Designing an antibody Fv against a PilZ domain-containing protein

The starting design is an antibody Fv, with a heavy chain (HC) and a light chain (LC), set against a helix and neighbouring loops of a PilZ domain-containing protein from Alphaproteobacteria. Every structure and binding outcome described here is a computational prediction rather than a measurement.

Target sequence: MRPCVNFGSNLAYSEIRREGREDVYYRARAFGPDAKQLNFIIVNISPHGLMARCDDAFETGARIRVVLPHAGTVVADVRWALGGRIGCQFERAIDLASYYELISTMVKAK

Starting design: VH: EVQLVESGGGLVKPGGSLKLSCTASGFTISNAFMSWVRQTPEKRLEWVAFIIVRINYKYYPDTVKGRFTISRDNAENTLYLQMSSLKSEDTAIYYCARVKKGTPTYWGLGTTLTVSS VL: DIQMTQSPSSLSASLGGRVTITCKASQDIRKRLAWYQHKPGKGPRLLIHYASTLQPGIPSRFSGSGSGRDYSFSISNLEPEDVATYYCLQTYLSVSFGAGTKLELK

Predicted complex (target, then binder):
């Protein structure tokens, strides 16, 4: 695994909850505040939030919906957007049971 | 008729090492979520290791991180806990458990580790 | 970290009676709470998960309830086999156990 979960910047909520983040590469269905479907590739995730590649522009505090395996559709608040990436905090943390099933789905068998 | 049988406990001096085993029957661990949980002499229960076996995803609390390693041998249907730099506060009964829906659901009978001078 | 405060630490009750044990979480755990029975020389036995769902094979005299931060576990019609230590466990974010409740018969 080559990519680092840490991009060297102090991201507000994602920095506080950095422990437990898992590197992934998962194309998810996601929808902006206007219900427009986004190009959305999750590159890391934790029970509290995610970082994704997404070309759309959002203001801090924008709410998006992301369809996640085993956790259903979650509401994520955009905390930052820079350089084709966005960092989001989930409105409600994913419970551990759903989260472990989720990463078992997103990560290939080893 | 899930069964988990722990072994390998014993008496170890502080700073020592010990490897626990847990042999499973009635299910295949390769697709299971497994954990080690210990009961201290004060009767407190503490999680000490977790594994999603299929993807080799491992998680530890800060109290044991860097000293304990969970692992498995799928061919032997066996889970391991390698413990090093043992301290007196690691004295406990160690249980192997199968985790279902986020909850340790099937448990072994435990194996006892005593860390004493 | 989510702290679980389990009460009481011990209790004594008569055969055929009813007891109630509580666990309070330091934050909302959305019913991700289990109850275990533990007897010496055996592994813990899962009685209830998701706050109120009885495990297969567990007698209906065991029950659980609660939501948010506040959870209760009850045993009705106490039998000698119920002498044990009981633990709650939250599995919402991090894993943490209550300190346990030792049940004895009078």
């Amino acid at each position: 695994m080559r990519p680092c979960v840490n991009f060297g910047s102090n991201l507000a909520y994602s920095e506080i909850r950095r422990e437990g983040r898992e590197d992934v590469y998962y194309r998810a269905r996601a929808f902006g505040p206007d219900a427009k479907q986004l190009n959305f590739i999750i590159v890391n995730i934790s029970p509290h939030g995610l970082m994704a590649r997404c070309d759309d522009a959002f203001e801090t505090g924008a709410r998006i919906r992301v369809v996640l395996p085993h956790a259903g559709t979650v509401v994520a608040d955009v905390r930052w957007a820079l350089g084709g990436r966005i960092g989001c905090q989930f409105e409600r943390a994913i419970d551990l049971a759903s989260y472990y099933e989720l990463i078992s789905t997103m990560v290939k068998a080893k | 008729e899930v069964q988990l049988v722990e072994s390998g406990g014993g008496l170890v001096k502080p700073g020592g090492s010990l490897k626990l085993s847990c042999t499973a029957s009635g299910f295949t661990i390769s697709n299971a979520f497994m954990s080690w949980v210990r009961q201290t002499p004060e009767k407190r229960l503490e999680w000490v290791a977790f594994i999603i076996v299929r993807i080799n995803y491992k998680y530890y609390p800060d109290t044991v991180k860097g000293r304990f390693t969970i692992s498995r041998d799928n061919a032997e249907n066996t889970l391991y806990l390698q413990m090093s730099s043992l301290k007196s506060e690691d004295t406990a009964i160690y249980y192997c458990a199968r985790v279902k829906k986020g909850t340790p659901t099937y448990w072994g009978l435990g194996t006892t580790l005593t860390v004493s001078s | 970290d989510i702290q679980m405060t389990q009460s009481p630490s011990s209790l004594s009750a008569s055969l055929g009676g009813r007891v109630t044990i509580t666990c309070k979480a330091s934050q909302d755990i959305r019913k991700r709470l289990a109850w275990y029975q533990h007897k010496p020389g055996k592994g813990p036995r899962l009685l209830i998960h998701y706050a109120s769902t009885l495990q297969p094979g567990i007698p209906s005299r065991f029950s659980g309830s609660g939501s948010g931060r506040d959870y209760s576990f009850s045993i009705s019609n106490l039998e000698p086999e119920d002498v044990a230590t009981y633990y709650c466990l939250q599995t919402y974010l991090s894993v943490s156990f209550g300190a346990g409740t030792k049940l004895e018969l009078k």

Numbering runs sequentially along each chain, and residues without an HC or LC label belong to the target. HC F33 in CDR-H1 lies across Y100, E101 and S104 of the helix. In CDR-H2, HC F50, I52 and Y57 gather around Y100, while HC R54 hydrogen-bonds to S104 and reaches the C-terminal tail. LC R32 forms a salt bridge with D95, and LC Y92 makes a backbone hydrogen bond with L96. Each trial modifies the parent, meaning the best design so far.

Computed scoring of HC F33->V, R54->F and N56->Y places the variant far below the parent. No reliable pose emerges. HC N56 only grazed K110, so the likelier causes are the lost ring on the helix and the lost arginine hydrogen bond donors.

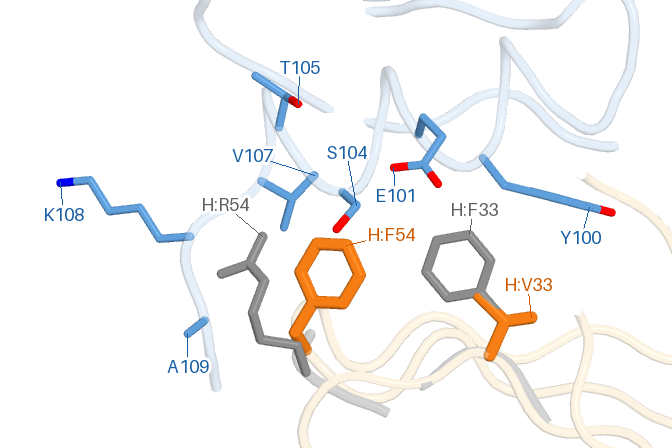
HC R54->F and F33->V laid onto the parent's pose near Y100, S104 and A109, with old side chains gray, new ones orange and target residues blue. The close-ups each come from a single predicted structure, whose polar contacts are dashed; the description keeps to bonds found in a majority of the models.

Predicted binding strength for the HC Y57->R, LC R32->S and LC Y92->L variant seems higher than for the parent. HC R57 trades packing on E22, Y100 and I103 for a salt bridge with E22, although it lies near the positive K110. HC Y59 gains contacts with E22 and Y100, and framework HC R72 bonds to the K110 backbone. These gains apparently outweigh the LC's lost salt bridge to D95 and hydrogen bond to A93. This variant becomes the parent.

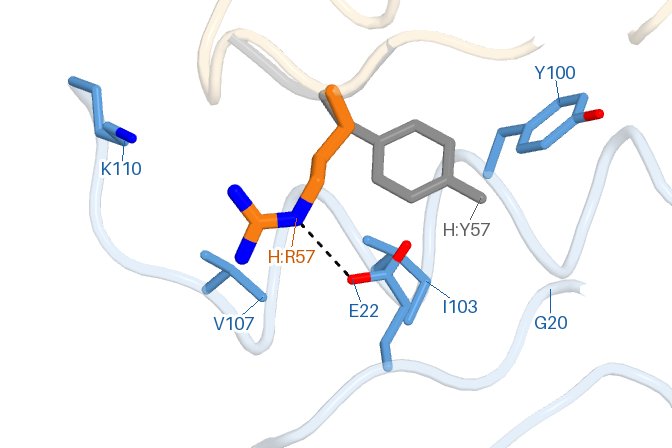
HC Y57->R with E22, Y100, I103 and K110.

The next trial evaluates HC F33->M and F50->M. This binder is predicted to bind more weakly than the parent. Both methionines still touch Y100, but position 33 loses S104, and the hydrogen bonds to K110 disappear. Flexible chains may brace the helix less well than flat rings.

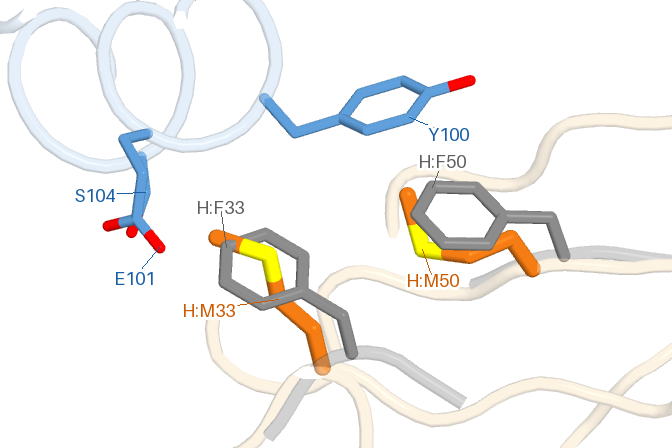
HC F33->M and F50->M with Y100, E101 and S104.

Scoring of HC F33->I with LC L92->H puts predicted binding far below the parent's. LC H92, in CDR-L3, keeps the leucine's contacts with D95 and L96. HC I33 misses S104 and the bonds to K110 are again lost, which casts more suspicion on the HC replacement.

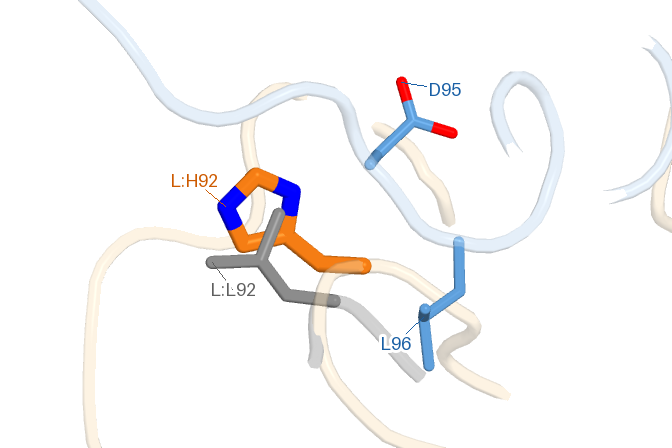
LC L92->H with D95 and L96.

Modelled binding strength for the HC R54->G, I55->E and G102->N variant seems far lower than for the parent. No dependable pose is found. Glycine removes the side chain that reached the S104 and V107 backbones, and glutamate puts a charge where isoleucine met the nonpolar I103 and V107. Either could be costly.

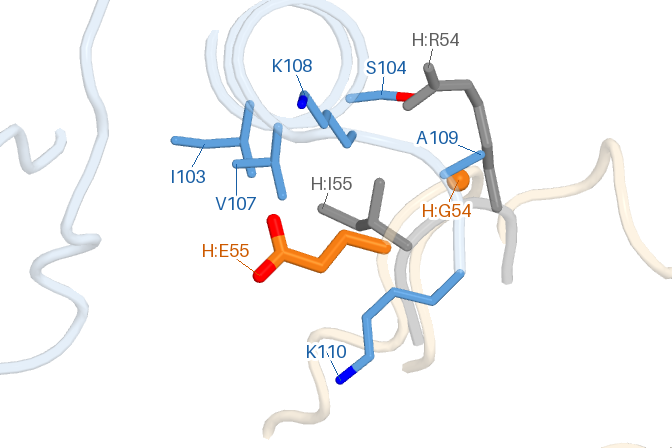
HC I55->E and R54->G laid onto the parent's pose near I103, S104 and V107.

HC I55->H, HC G102->V and LC L92->N are evaluated together. This binder is expected to bind more weakly than the parent. HC V102, in CDR-H3, adds packing on L96, A97 and Y100. HC H55 bonds to the backbone of S104, V107 and K108, but HC R54 loses its bonds to the first two, so the histidine may merely displace a useful partner. LC N92 also gives up packing on D95.

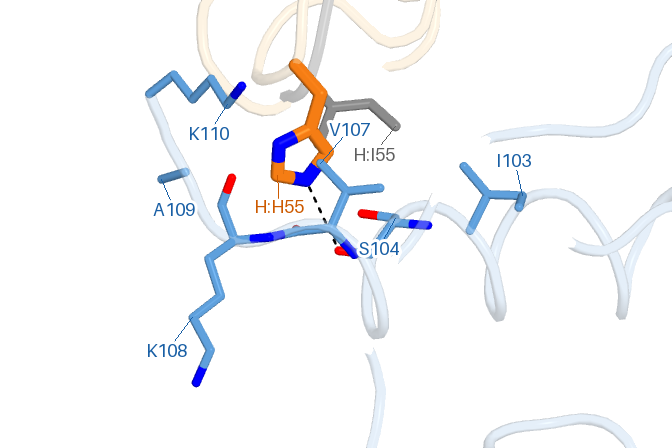
HC I55->H with S104, V107, K108 and A109.

Computed scoring of HC F33->R, HC K101->S and LC L93->I places the variant far below the parent, with no credible pose. HC K101 only brushed A97, and LC L93 rested on A93. Arginine might seem a match for E101, but it probably substitutes poorly for a ring lying against Y100.

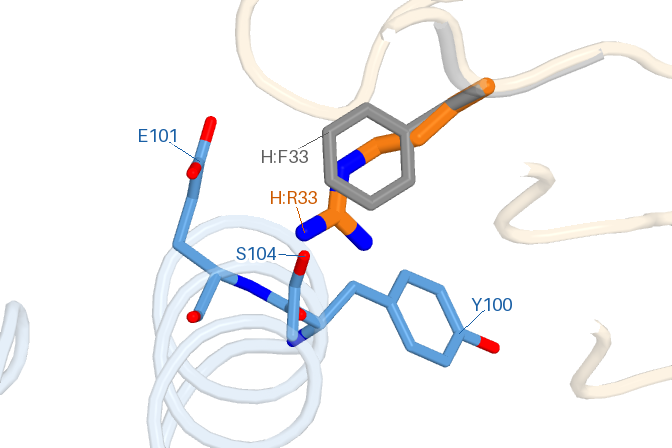
HC F33->R laid onto the parent's pose near Y100, E101 and S104.

Predicted binding strength for the HC F33->P and R57->T variant seems far lower than for the parent. The model again cannot place the binder with confidence. Proline offers little surface to the helix, and uncharged threonine cannot form the salt bridge to E22.

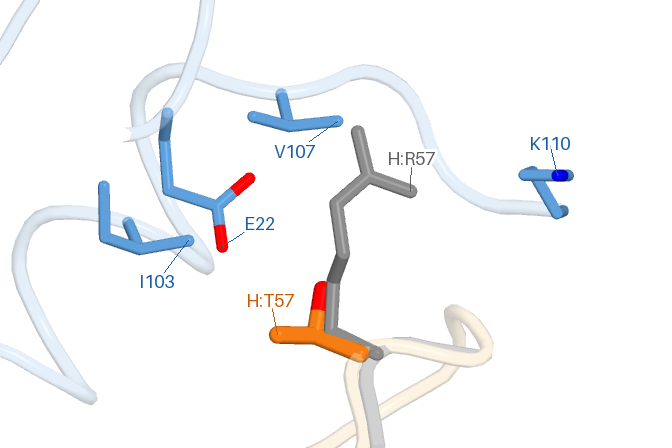
HC R57->T laid onto the parent's pose near E22, V107 and K110.

The next trial evaluates HC F33->Y, I52->V and R57->K. This binder is predicted to bind far more weakly than the parent. Lysine preserves the E22 salt bridge, and tyrosine hydrogen-bonds to S104 but leaves Y100. The shorter valine only skims Y100 and I103. Even conservative replacements, taken together, appear to loosen the helix packing.

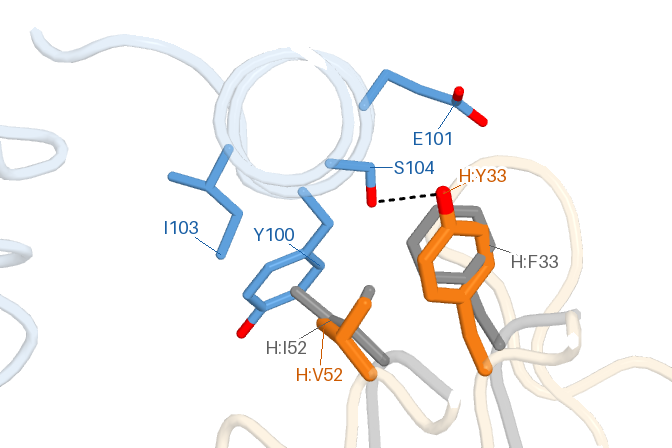
HC F33->Y and I52->V with Y100, E101, I103 and S104.

Scoring of HC G102->L with LC S32->R puts predicted binding above the parent's. Where glycine hardly reached A97, leucine covers the largely nonpolar patch of L96, A97 and Y100. The restored arginine in CDR-L1 recovers its salt bridge with D95. Both plausibly help, despite a lost hydrogen bond from HC Y59 to E22, and both are carried forward.

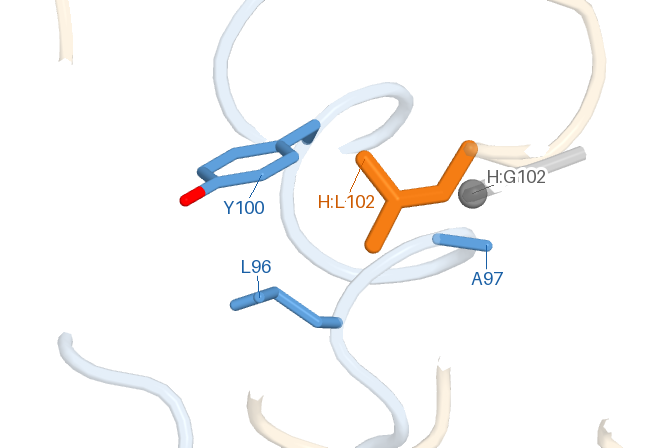
HC G102->L with L96, A97 and Y100.

Modelled binding strength for the HC R54->N, HC V99->D and LC L92->F variant seems lower than for the parent. The pose shifts, and asparagine, probably too short, loses the arginine's bonds to S104, V107 and K110. LC F92 keeps the earlier contacts, while HC position 99 has no steady contact before or after.

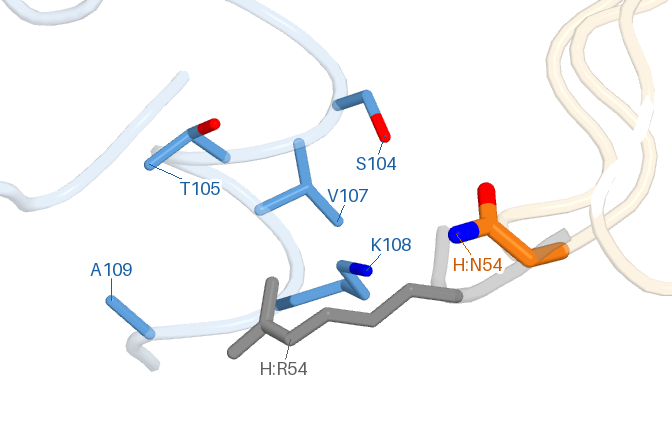
HC R54->N with S104, V107, K108 and A109.

HC F33->Y, LC R30->K and LC S94->L are evaluated together. This binder is expected to bind far more weakly than the parent. LC L94 reaches Y100, but the pose moves and HC Y33 misses S104. LC K30 loses the arginine's contacts with R92 and A93, and the LC's hold on D95 and L96 loosens.

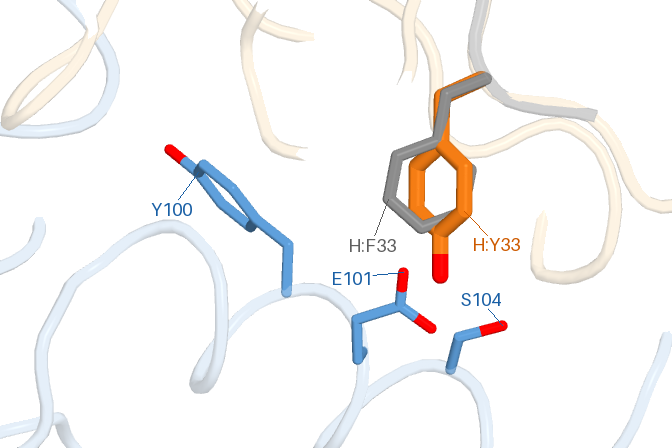
HC F33->Y with Y100, E101 and S104, the old binder laid onto the new pose.

Computed scoring of HC F33->V with LC T91->N places the variant far below the parent. Valine makes no lasting contact with the target, while LC position 91 is marginal before and after. The vacated helix surface is the likelier explanation.

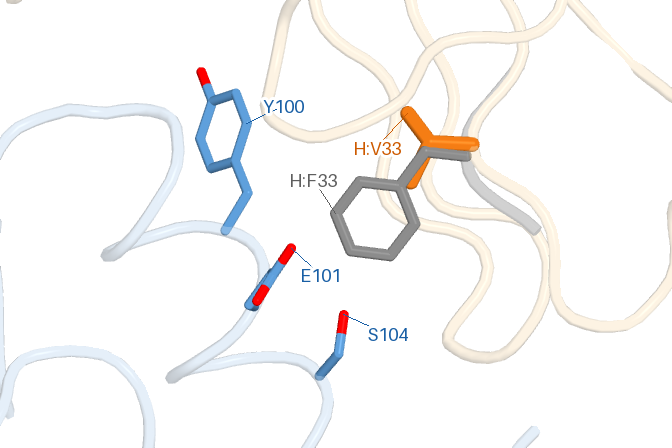
HC F33->V with Y100, E101 and S104.

Predicted binding strength for the HC A32->S, K101->R and T105->I variant seems about level with the parent's. HC positions 32 and 105 stay clear of the target. HC R101, unlike the lysine, forms a salt bridge with D95, packs on A97 and bonds to S98. The contacts do not explain why this brings no clear gain, and the parent stays.

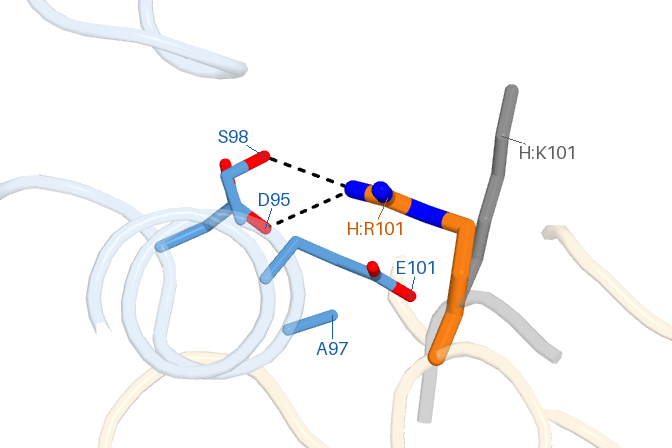
HC K101->R with D95, A97 and S98.

The next trial evaluates HC I52->L, LC T91->I and LC L92->Y. This binder is predicted to bind more strongly than the parent. Each new residue keeps its predecessor's contacts: HC L52 with Y100 and I103, LC Y92 with D95 and L96, and LC I91 faintly with L96 and A97. Nearby, HC R57 gains the D23 backbone and V107, and HC Y59 again bonds to E22. A subtly better fit may be responsible, though no single replacement can be credited. All three are carried forward.

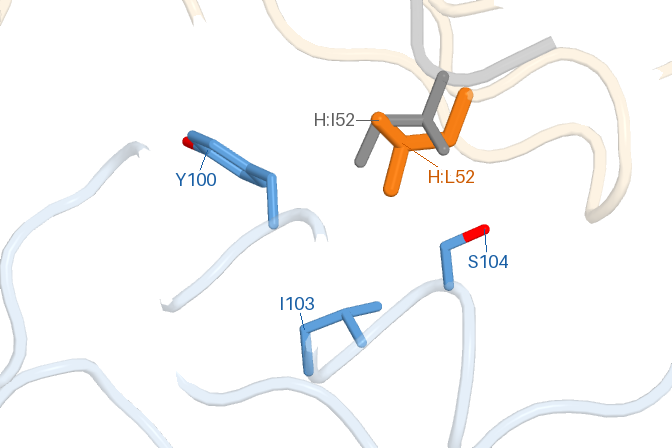
HC I52->L with Y100, I103 and S104.

Scoring of HC Y59->M, LC R32->Y and LC L93->Y puts predicted binding far below the parent's. Methionine keeps Y100 but loses E22, and LC Y32 exchanges the D95 salt bridge for a hydrogen bond. LC Y93 leaves A93, the pose shifts, and the backbone bond to L96 breaks. Weakening the grip on both acidic residues probably contributes.

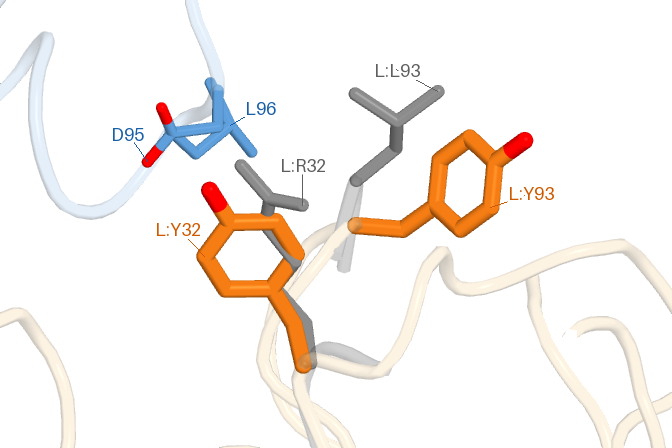
LC L93->Y and R32->Y with D95 and L96, the old binder laid onto the new pose.

Modelled binding strength for the HC L52->I, R54->K and R57->Y variant seems lower than for the parent. HC I52 packs as leucine did. Lysine keeps A109 and K110 but loses the S104 and V107 backbone bonds, which may need arginine's broader guanidinium group. Tyrosine forfeits the E22 salt bridge, and HC Y59 loses its contacts in the shifted pose.

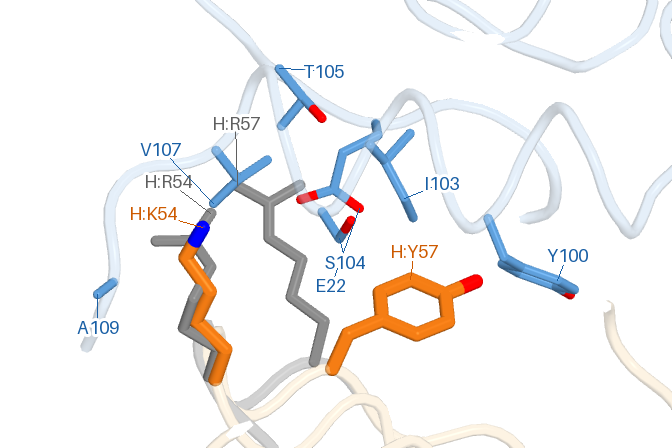
HC R54->K and R57->Y with E22, Y100, S104 and V107.

The best design overall is the one produced by HC I52->L, LC T91->I and LC L92->Y. It differs from the start by HC I52->L, Y57->R and G102->L and by LC T91->I. It is predicted to bind far more strongly than the start, with a confidently modelled interface.

Final design: VH: EVQLVESGGGLVKPGGSLKLSCTASGFTISNAFMSWVRQTPEKRLEWVAFILVRINRKYYPDTVKGRFTISRDNAENTLYLQMSSLKSEDTAIYYCARVKKLTPTYWGLGTTLTVSS VL: DIQMTQSPSSLSASLGGRVTITCKASQDIRKRLAWYQHKPGKGPRLLIHYASTLQPGIPSRFSGSGSGRDYSFSISNLEPEDVATYYCLQIYLSVSFGAGTKLELK

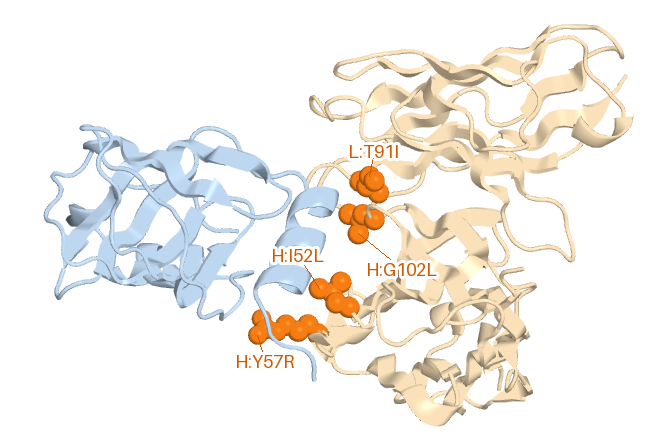
The final complex, with the target pale blue, the binder pale orange and side chains that differ from the start as orange spheres.

Because replacements always came in groups, the preferences are inferences. The predictions favor nonpolar cover for the helix around Y100: phenylalanine at HC 33 and 50, leucine at HC 52 and 102, and isoleucine at HC 55. Around this core they favor arginine at HC 54 for the S104 and V107 backbones, arginine at HC 57 with tyrosine at HC 59 for E22, and arginine at LC 32 for D95. LC 92 holds L96 through its backbone and accepts leucine or tyrosine. They disfavor replacing HC F33, even with tyrosine, shortening HC R54, or putting polar side chains at HC 55, and extra contacts alone do not ensure stronger predicted binding.